The target is a DUF4828 domain-containing protein from Ligilactobacillus faecis: MKQNGWLNNLSQTLFSHVIKLKKQKAIQVALPSIYIGTWRFTDELSKRKHSLEITPDLHILIDHRELAGQVQILTEKELVFLDGYGYQLRVDAVDGQPISVYDEADNRVYELEHT

The starting design is a 78-residue minibinder: MRVLRIRGVPKGVTERQIRRIFRRFFFDTGMYFSFDLEDGILDVYYEEDPELAEFYEEVVEELEAELRELFEEVEAEQ

The two are predicted to dock like this:
Amino acid sequence: MKQNGWLNNLSQTLFSHVIKLKKQKAIQVALPSIYIGTWRFTDELSKRKHSLEITPDLHILIDHRELAGQVQILTEKELVFLDGYGYQLRVDAVDGQPISVYDEADNRVYELEHT
Amino acid sequence: MRVLRIRGVPKGVTERQIRRIFRRFFFDTGMYFSFDLEDGILDVYYEEDPELAEFYEEVVEELEAELRELFEEVEAEQ
């Protein structure tokens, strides 16, 4: 009987859509909020201190100025951000705490201090 | 707006070399510059920020100096 085929196809389409929405919501809820906040780090060469802020929308501010770019990788162990100049910033986390940031532009790792 | 134009940019200069300089200036000054490089002409753009307006001209002078130093180094290697 093909009459139930229409209802079955509609149900499968709606089910697929719900699964995709739950997947997106679960990913959004499971986004590691450990990266949201403000930290300080010190440029080892100049001894200048900088602040790193990561907002809930995953924007990055250095010394309160936005660094254009986008997050590329977000896991419980790392956040990788590609800036508008084409360099990566990688924030590494251990035991749910960001501990360091690697700046590809300098090829250096900076220790993060939570503020 | 365009804040700097440099003509005669050596062919060996890459956009990545320029971006590295701009990235360092962002760390040092908070100013985010963008650019176009075409046919040996480098145009540098900056969106005005009222909080930084009084330091703008000095920073652009330092940026130009560092860009020209890069260009001289590249020319010398050719």

All structures and outcomes here are computed predictions, and none comes from an experiment.

The site combines the target's aromatic Y85 and Y87 and aliphatic I62 and L67 with charged residues such as R65, D83, D103 and E104. The binder meets it with its first helix, from R16 to D28, and nearby loops. Each round starts from the current lead, the best design so far, and all substitutions are in the binder.

Once R16K, R19N, F22S and D28I are introduced in round 1, the predicted interaction weakens sharply. In the lead, R16 pairs with target E104 and rests on Y87, R19 and F22 lie against target Y85, and D28 pairs with target R48. The variant cannot be placed reliably, so its contacts are unknown. Smaller side chains at 19 and 22 plausibly leave Y85 uncovered.

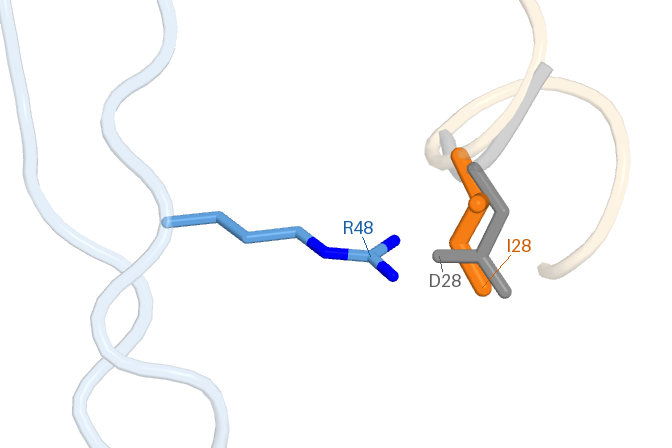
D28I overlaid on the lead's pose near R48, with the old side chain gray, the new one orange and target residues blue. These views use one predicted model apiece and draw its polar contacts as dashes; the text counts only contacts that most of the models share.

Introducing R2K, F22L, F27Q and D28S in round 2 is predicted to lower binding greatly, and no dependable pose emerges. R2 has no stable contact to lose. Glutamine, however, is a polar replacement for F27, which sits against target F41 and I62, while serine cannot form a salt bridge with target R48.

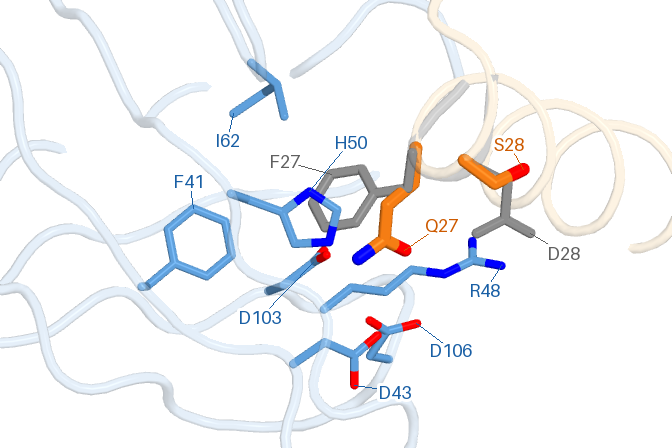
F27Q and D28S overlaid near target F41, R48 and I62.

In round 3, R23L, F26E and D28W make the binder bind much worse in the prediction. R23 lies against target L67, Y85, Y87 and A105 while pairing with D83 and D103. Leucine keeps nonpolar surface but loses the charge, and glutamate brings charge to where F26 meets target I62 and L67. Either could explain the uncertain pose.

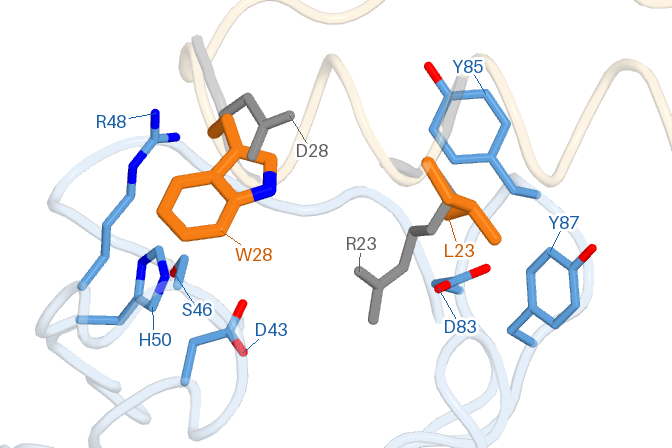
R23L and D28W overlaid near target R48, D83 and Y85.

Round 4 introduces R23T, D28S and E51I, which steeply decrease predicted affinity. Each removes a charge used in the lead: R23 to target D83 and D103, D28 to target R48, and loop residue E51 to target R65. With no trustworthy complex, these losses cannot be weighed separately.

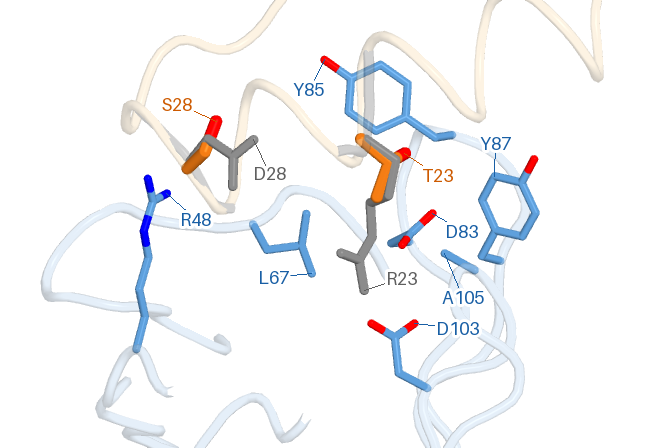
R23T and D28S overlaid near target R48, D83 and D103.

Once round 5 brings in R20V, R23E and D49E, the modelled interaction is far weaker and the pose unresolved. Valine shortens R20, which touches target Y87 and hydrogen-bonds to the A105 backbone. D49E keeps the charge facing target R65, but R23E puts an acid beside two target aspartates, making repulsion a likely contributor.

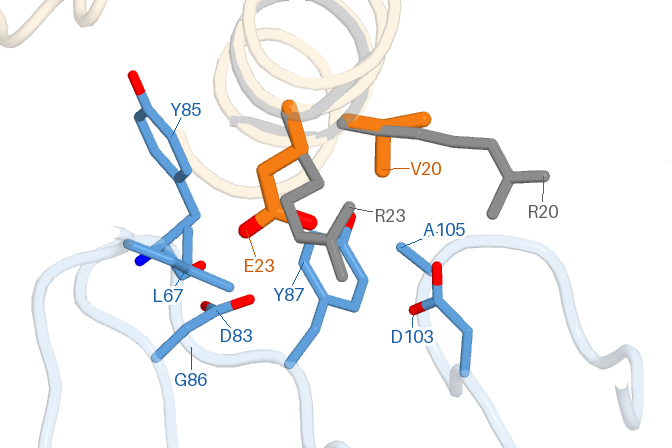
R23E and R20V overlaid near target D83, Y87 and D103.

Introducing F22E, D28E, G30N and F33V in round 6 is expected to lower binding severely. Glutamate replaces the ring lying against target Y85, and the acid facing target R48 lengthens. In the loop, G30 only grazes target R65, and F33 bonds to target Y85 through its backbone. No reliable pose shows which change matters.

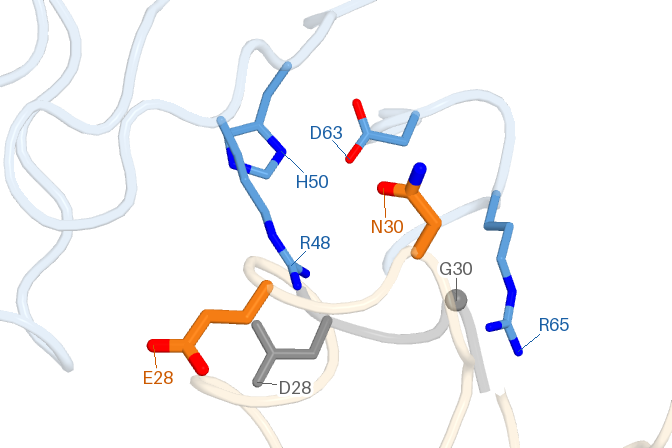
D28E and G30N near target R48, H50 and R65.

Round 7's R19N, R20Y and R24P give a much worse predicted binder, with no settled placement. R19 and R20 both hydrogen-bond to the target's backbone, at Y85 and A105 respectively. R24 has no lasting contact, but proline there could distort the helix that presents its neighbors.

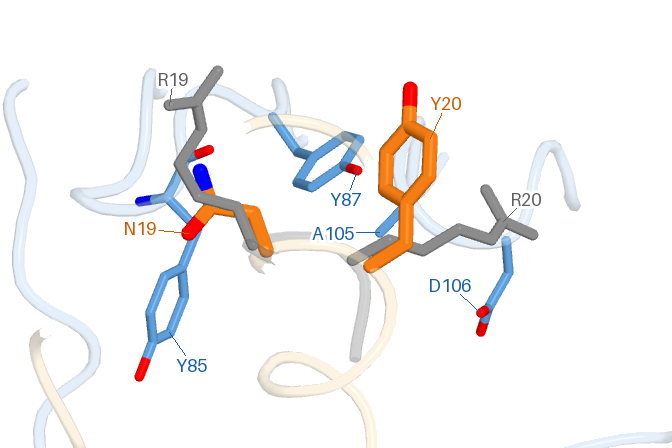
R20Y and R19N overlaid near target Y85, Y87 and A105.

Introducing R20H, F33H, E51T and L52G in round 8 greatly decreases computed affinity. Histidine lacks arginine's reach toward target A105, and E51T and L52G remove the charge and bulk that meet target R65. F33H could in principle keep its backbone bond, but the pose is too uncertain to tell.

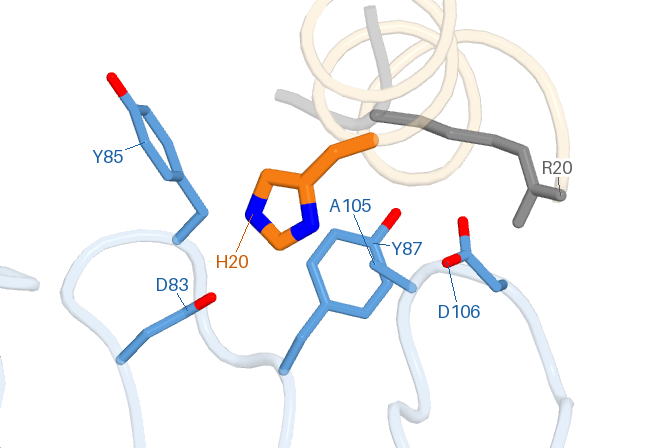
R20H near target Y87, A105 and D106.

Once R24H, F27W and E51I are introduced in round 9, the predicted interaction falls away sharply and the binder has no clear position. Tryptophan may be too bulky where F27 meets target F41 and I62. The loss of E51's salt bridge to target R65 is another candidate.

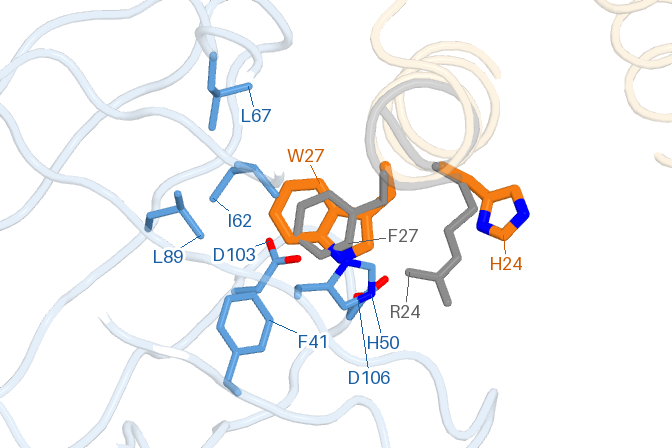
F27W and R24H near target F41, H50 and I62.

Introducing R20Y, F33V and D49Q in round 10 is predicted to leave binding about the same, so the lead stays. Y20 still rests on target Y87 without arginine's hydrogen bonds, and R16 loses its hold on that ring. V33 keeps the backbone bond to target Y85, which needs no particular side chain, while Q49 only brushes target R65. These contacts appear dispensable, and R20Y and F33V alone seem unlikely to explain rounds 7 and 6.

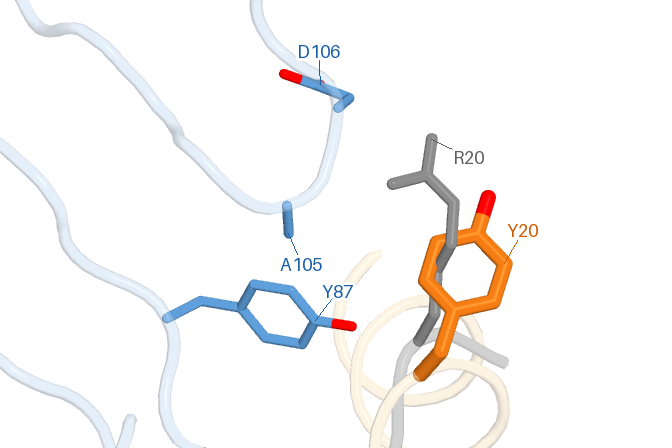
R20Y near target Y87, A105 and D106.

In round 11, R20E, R23H and R24Q leave the binder far worse at binding, as modelled, and without a credible pose. The helix loses three positive charges and gains a negative one opposite an acidic surface. Histidine, short and mostly neutral, probably cannot bridge target D83 and D103.

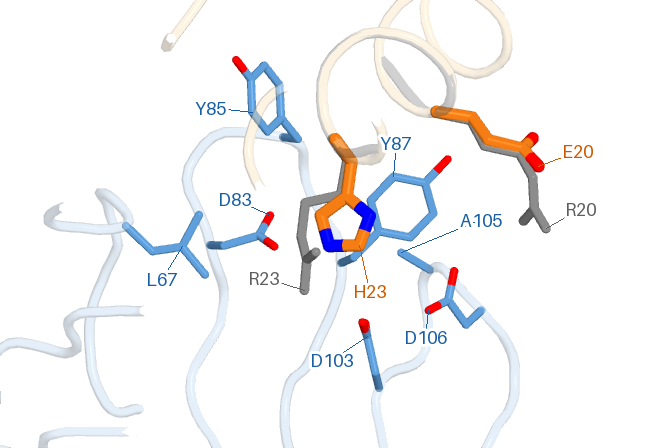
R23H and R20E overlaid near target D83, Y87 and D103.

Round 12 introduces Y32E, F35M and D49N, which strongly decrease predicted affinity. Y32 covers target L67, A68 and Y85, a poor setting for a carboxylate. F35 has no regular target contact but may support the fold. The pose is undetermined, though round 10 suggests that losing D49's charge is tolerable.

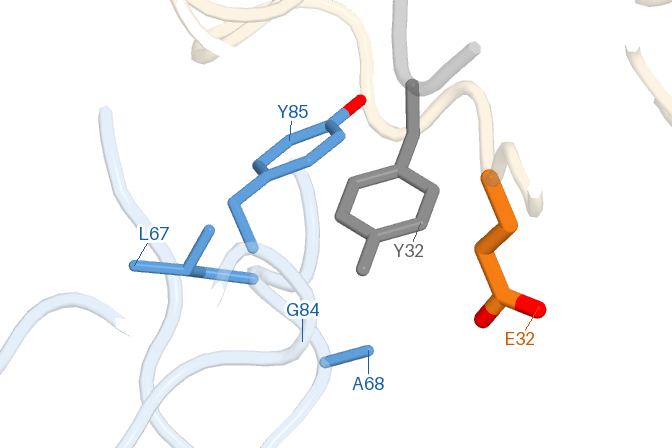
Y32E overlaid near target L67, A68 and Y85.

Once F22D, R23P, F26Y and Y32K arrive in round 13, the computed interaction weakens drastically and no convincing complex forms. F26Y merely adds a hydroxyl, but charges replace two rings flanking target Y85. Proline removes R23's salt bridges and may also kink the helix.

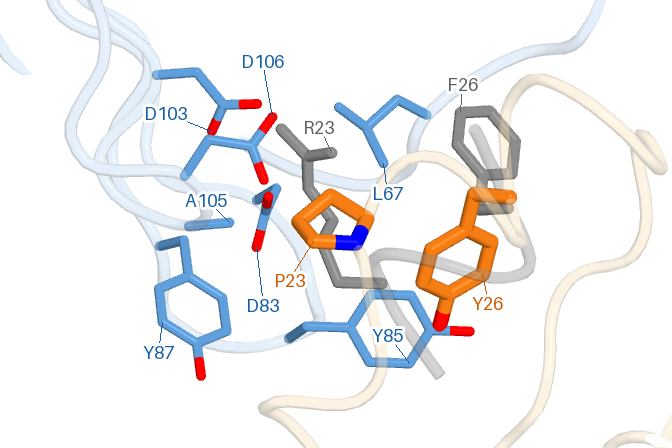
R23P and F26Y overlaid near target L67, D83 and D103.

Introducing R23Y, R24M and Y32F in round 14 is predicted to lower binding by a wide margin, leaving the pose in doubt. R24 makes no persistent contact, and F32 keeps its ring. Suspicion therefore falls on Y23, which offers target D83 and D103 no positive charge.

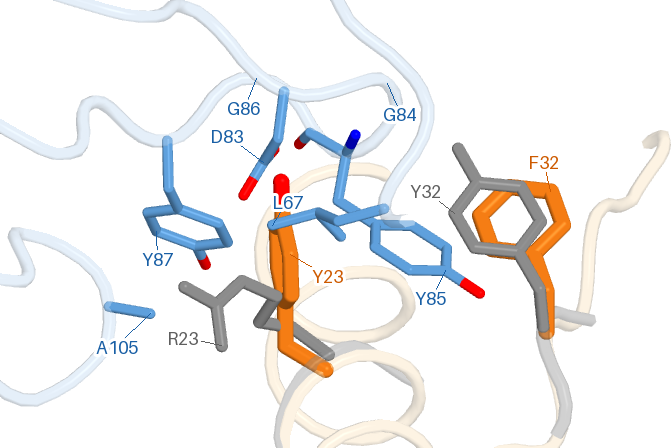
R23Y and Y32F overlaid near target L67, D83 and Y85.

In round 15, Q17E, R19K, F26W and A65E make the binder bind better in the prediction, and this variant becomes the current lead. W26 keeps the contacts with target I62, R65, E66 and L67, and both it and F27 gain backbone hydrogen bonds to R65. K19 still lies against target Y85 but loses arginine's hydrogen bond. Binder E17 and E65 make no stable contact. D49 and E51 give up their salt bridges to target R65, and Y32 leaves target L67. The larger ring may seat the helix better, though no variant isolates it.

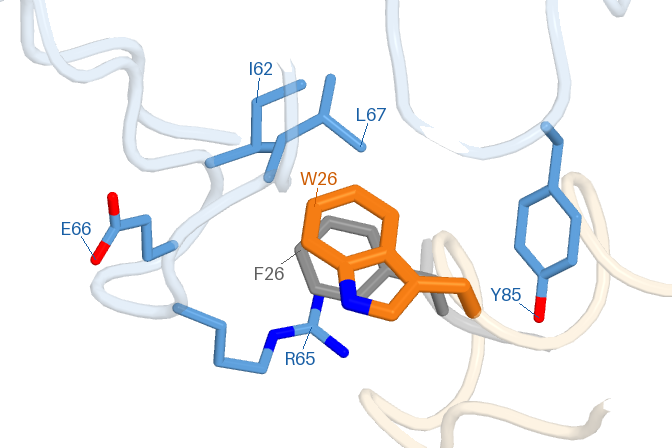
F26W among target I62, R65, E66, L67 and Y85.

Introducing E15K, F27I and L52D into this lead in round 16 sharply decreases predicted affinity, and the placement becomes unreliable. Isoleucine trims a ring that now touches target F41, H50 and I62. Neither E15 nor L52 holds the target in this lead, so any effect of their altered charges is not explained by contacts.

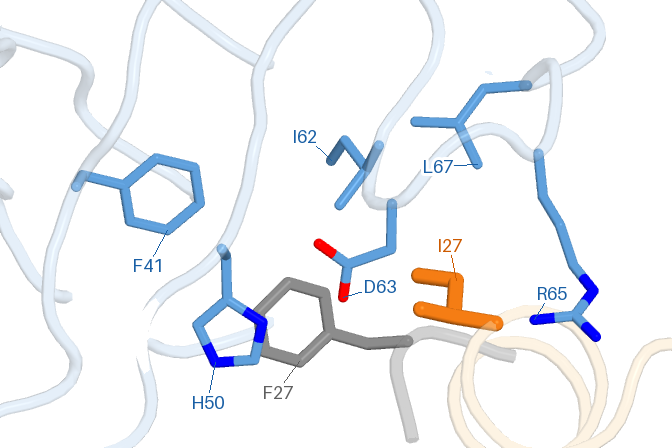
F27I near target F41, H50 and I62.

Once R16Y, R20A, D28F and G30V are introduced in round 17, the modelled interaction weakens greatly, with no dependable pose. The salt bridges to target E104 and R48 become impossible, and alanine offers target Y87 little surface. Valine may also strain the loop at G30.

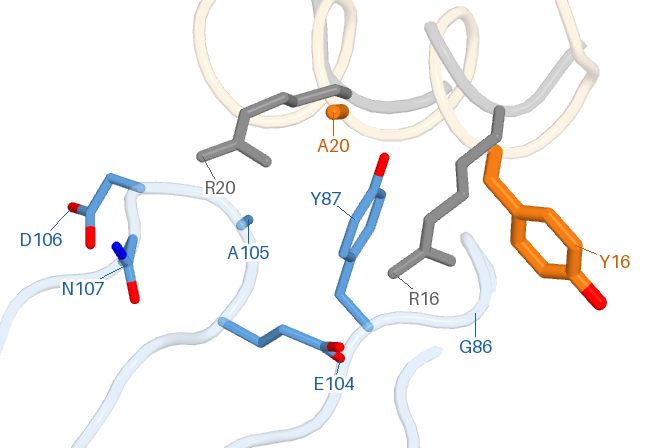
R16Y and R20A overlaid near target Y87, E104 and A105.

Introducing K19W, F22Y and F27I in round 18 is predicted to raise binding, and all three pass into a new lead. W19 and Y22 lie against target Y85, joined by W26, which leaves I62 and hydrogen-bonds to the E66 backbone. I27 meets target I62 and L67, giving up F41, H50 and the bond to R65. R16 gains a bond to the target's G86 backbone, while R20 loses its hydrogen bonds. The aromatic cluster around Y85 plausibly helps. F27I also appeared in round 16, so its effect evidently depends on the accompanying substitutions.

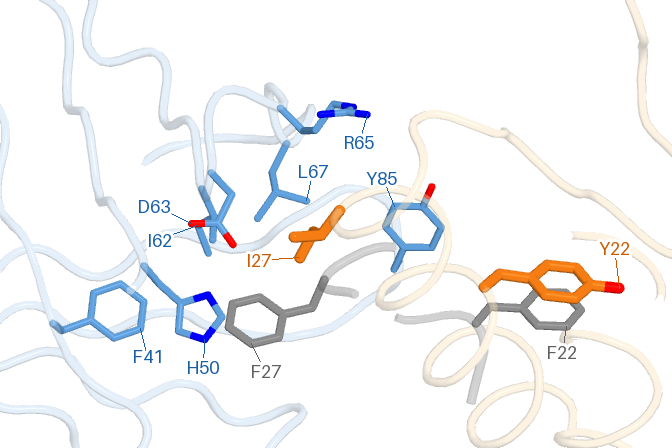
F27I and F22Y near target I62, L67 and Y85.

In round 19, R16M, R23K and I27H make the binder bind far worse by prediction, and its pose is lost. Methionine cannot pair with target E104, and histidine brings polarity to target I62 and L67. Lysine keeps the charge at 23 but lacks arginine's broad, flat tip, which may be needed to engage both target aspartates.

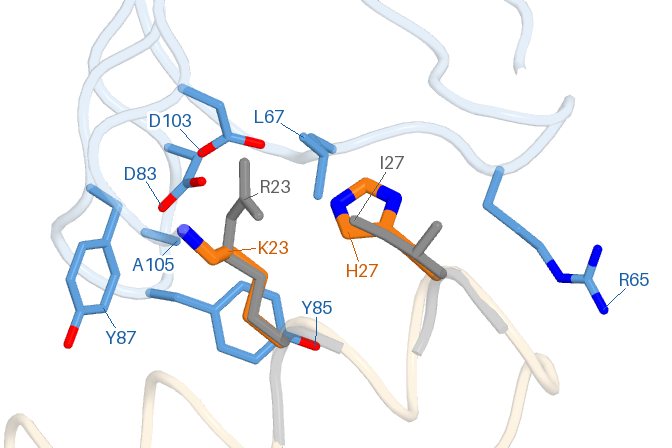
R23K and I27H overlaid near target L67, D83 and D103.

The best design overall comes from round 18. It carries Q17E, R19W, F22Y, F26W, F27I and A65E, has a confidently modelled interface, and is predicted to bind far better than the start.

Its sequence is: MRVLRIRGVPKGVTEREIWRIYRRFWIDTGMYFSFDLEDGILDVYYEEDPELAEFYEEVVEELEEELRELFEEVEAEQ

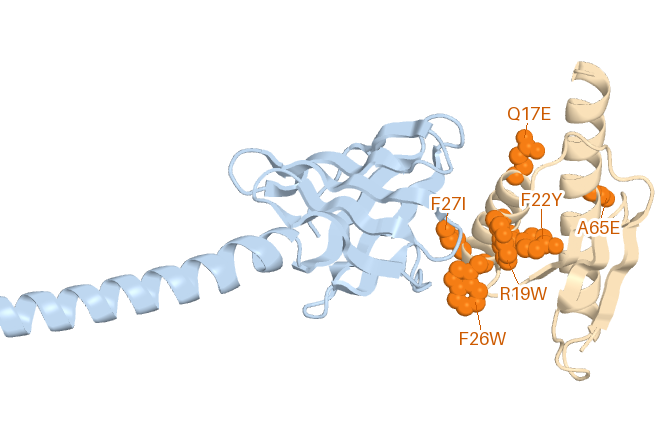
The final complex, with the target pale blue, the binder pale orange and side chains that differ from the start as orange spheres.

For this target, the predictions favor a helix with arginine at binder position 23, lying against target L67, Y85 and Y87 and pairing with D83 and D103. Every variant replacing it fares far worse, although always alongside other substitutions. They also favor arginine at 16 for target G86, Y87 and E104, and a large side chain at 20, arginine or tyrosine, against Y87. Aromatics at 19, 22 and 26 surround target Y85, and a moderately sized nonpolar residue at 27 meets I62 and L67. Target R65 is held by W26 and the backbone of binder T29, without the original loop salt bridges.

The predictions argue against prolines in this helix, acids facing the target's acidic patch, and small or strongly polar residues at 22, 26 and 27. Keeping D28 is the cautious choice, since every variant changing it fares poorly, though its salt bridge is not among the final contacts.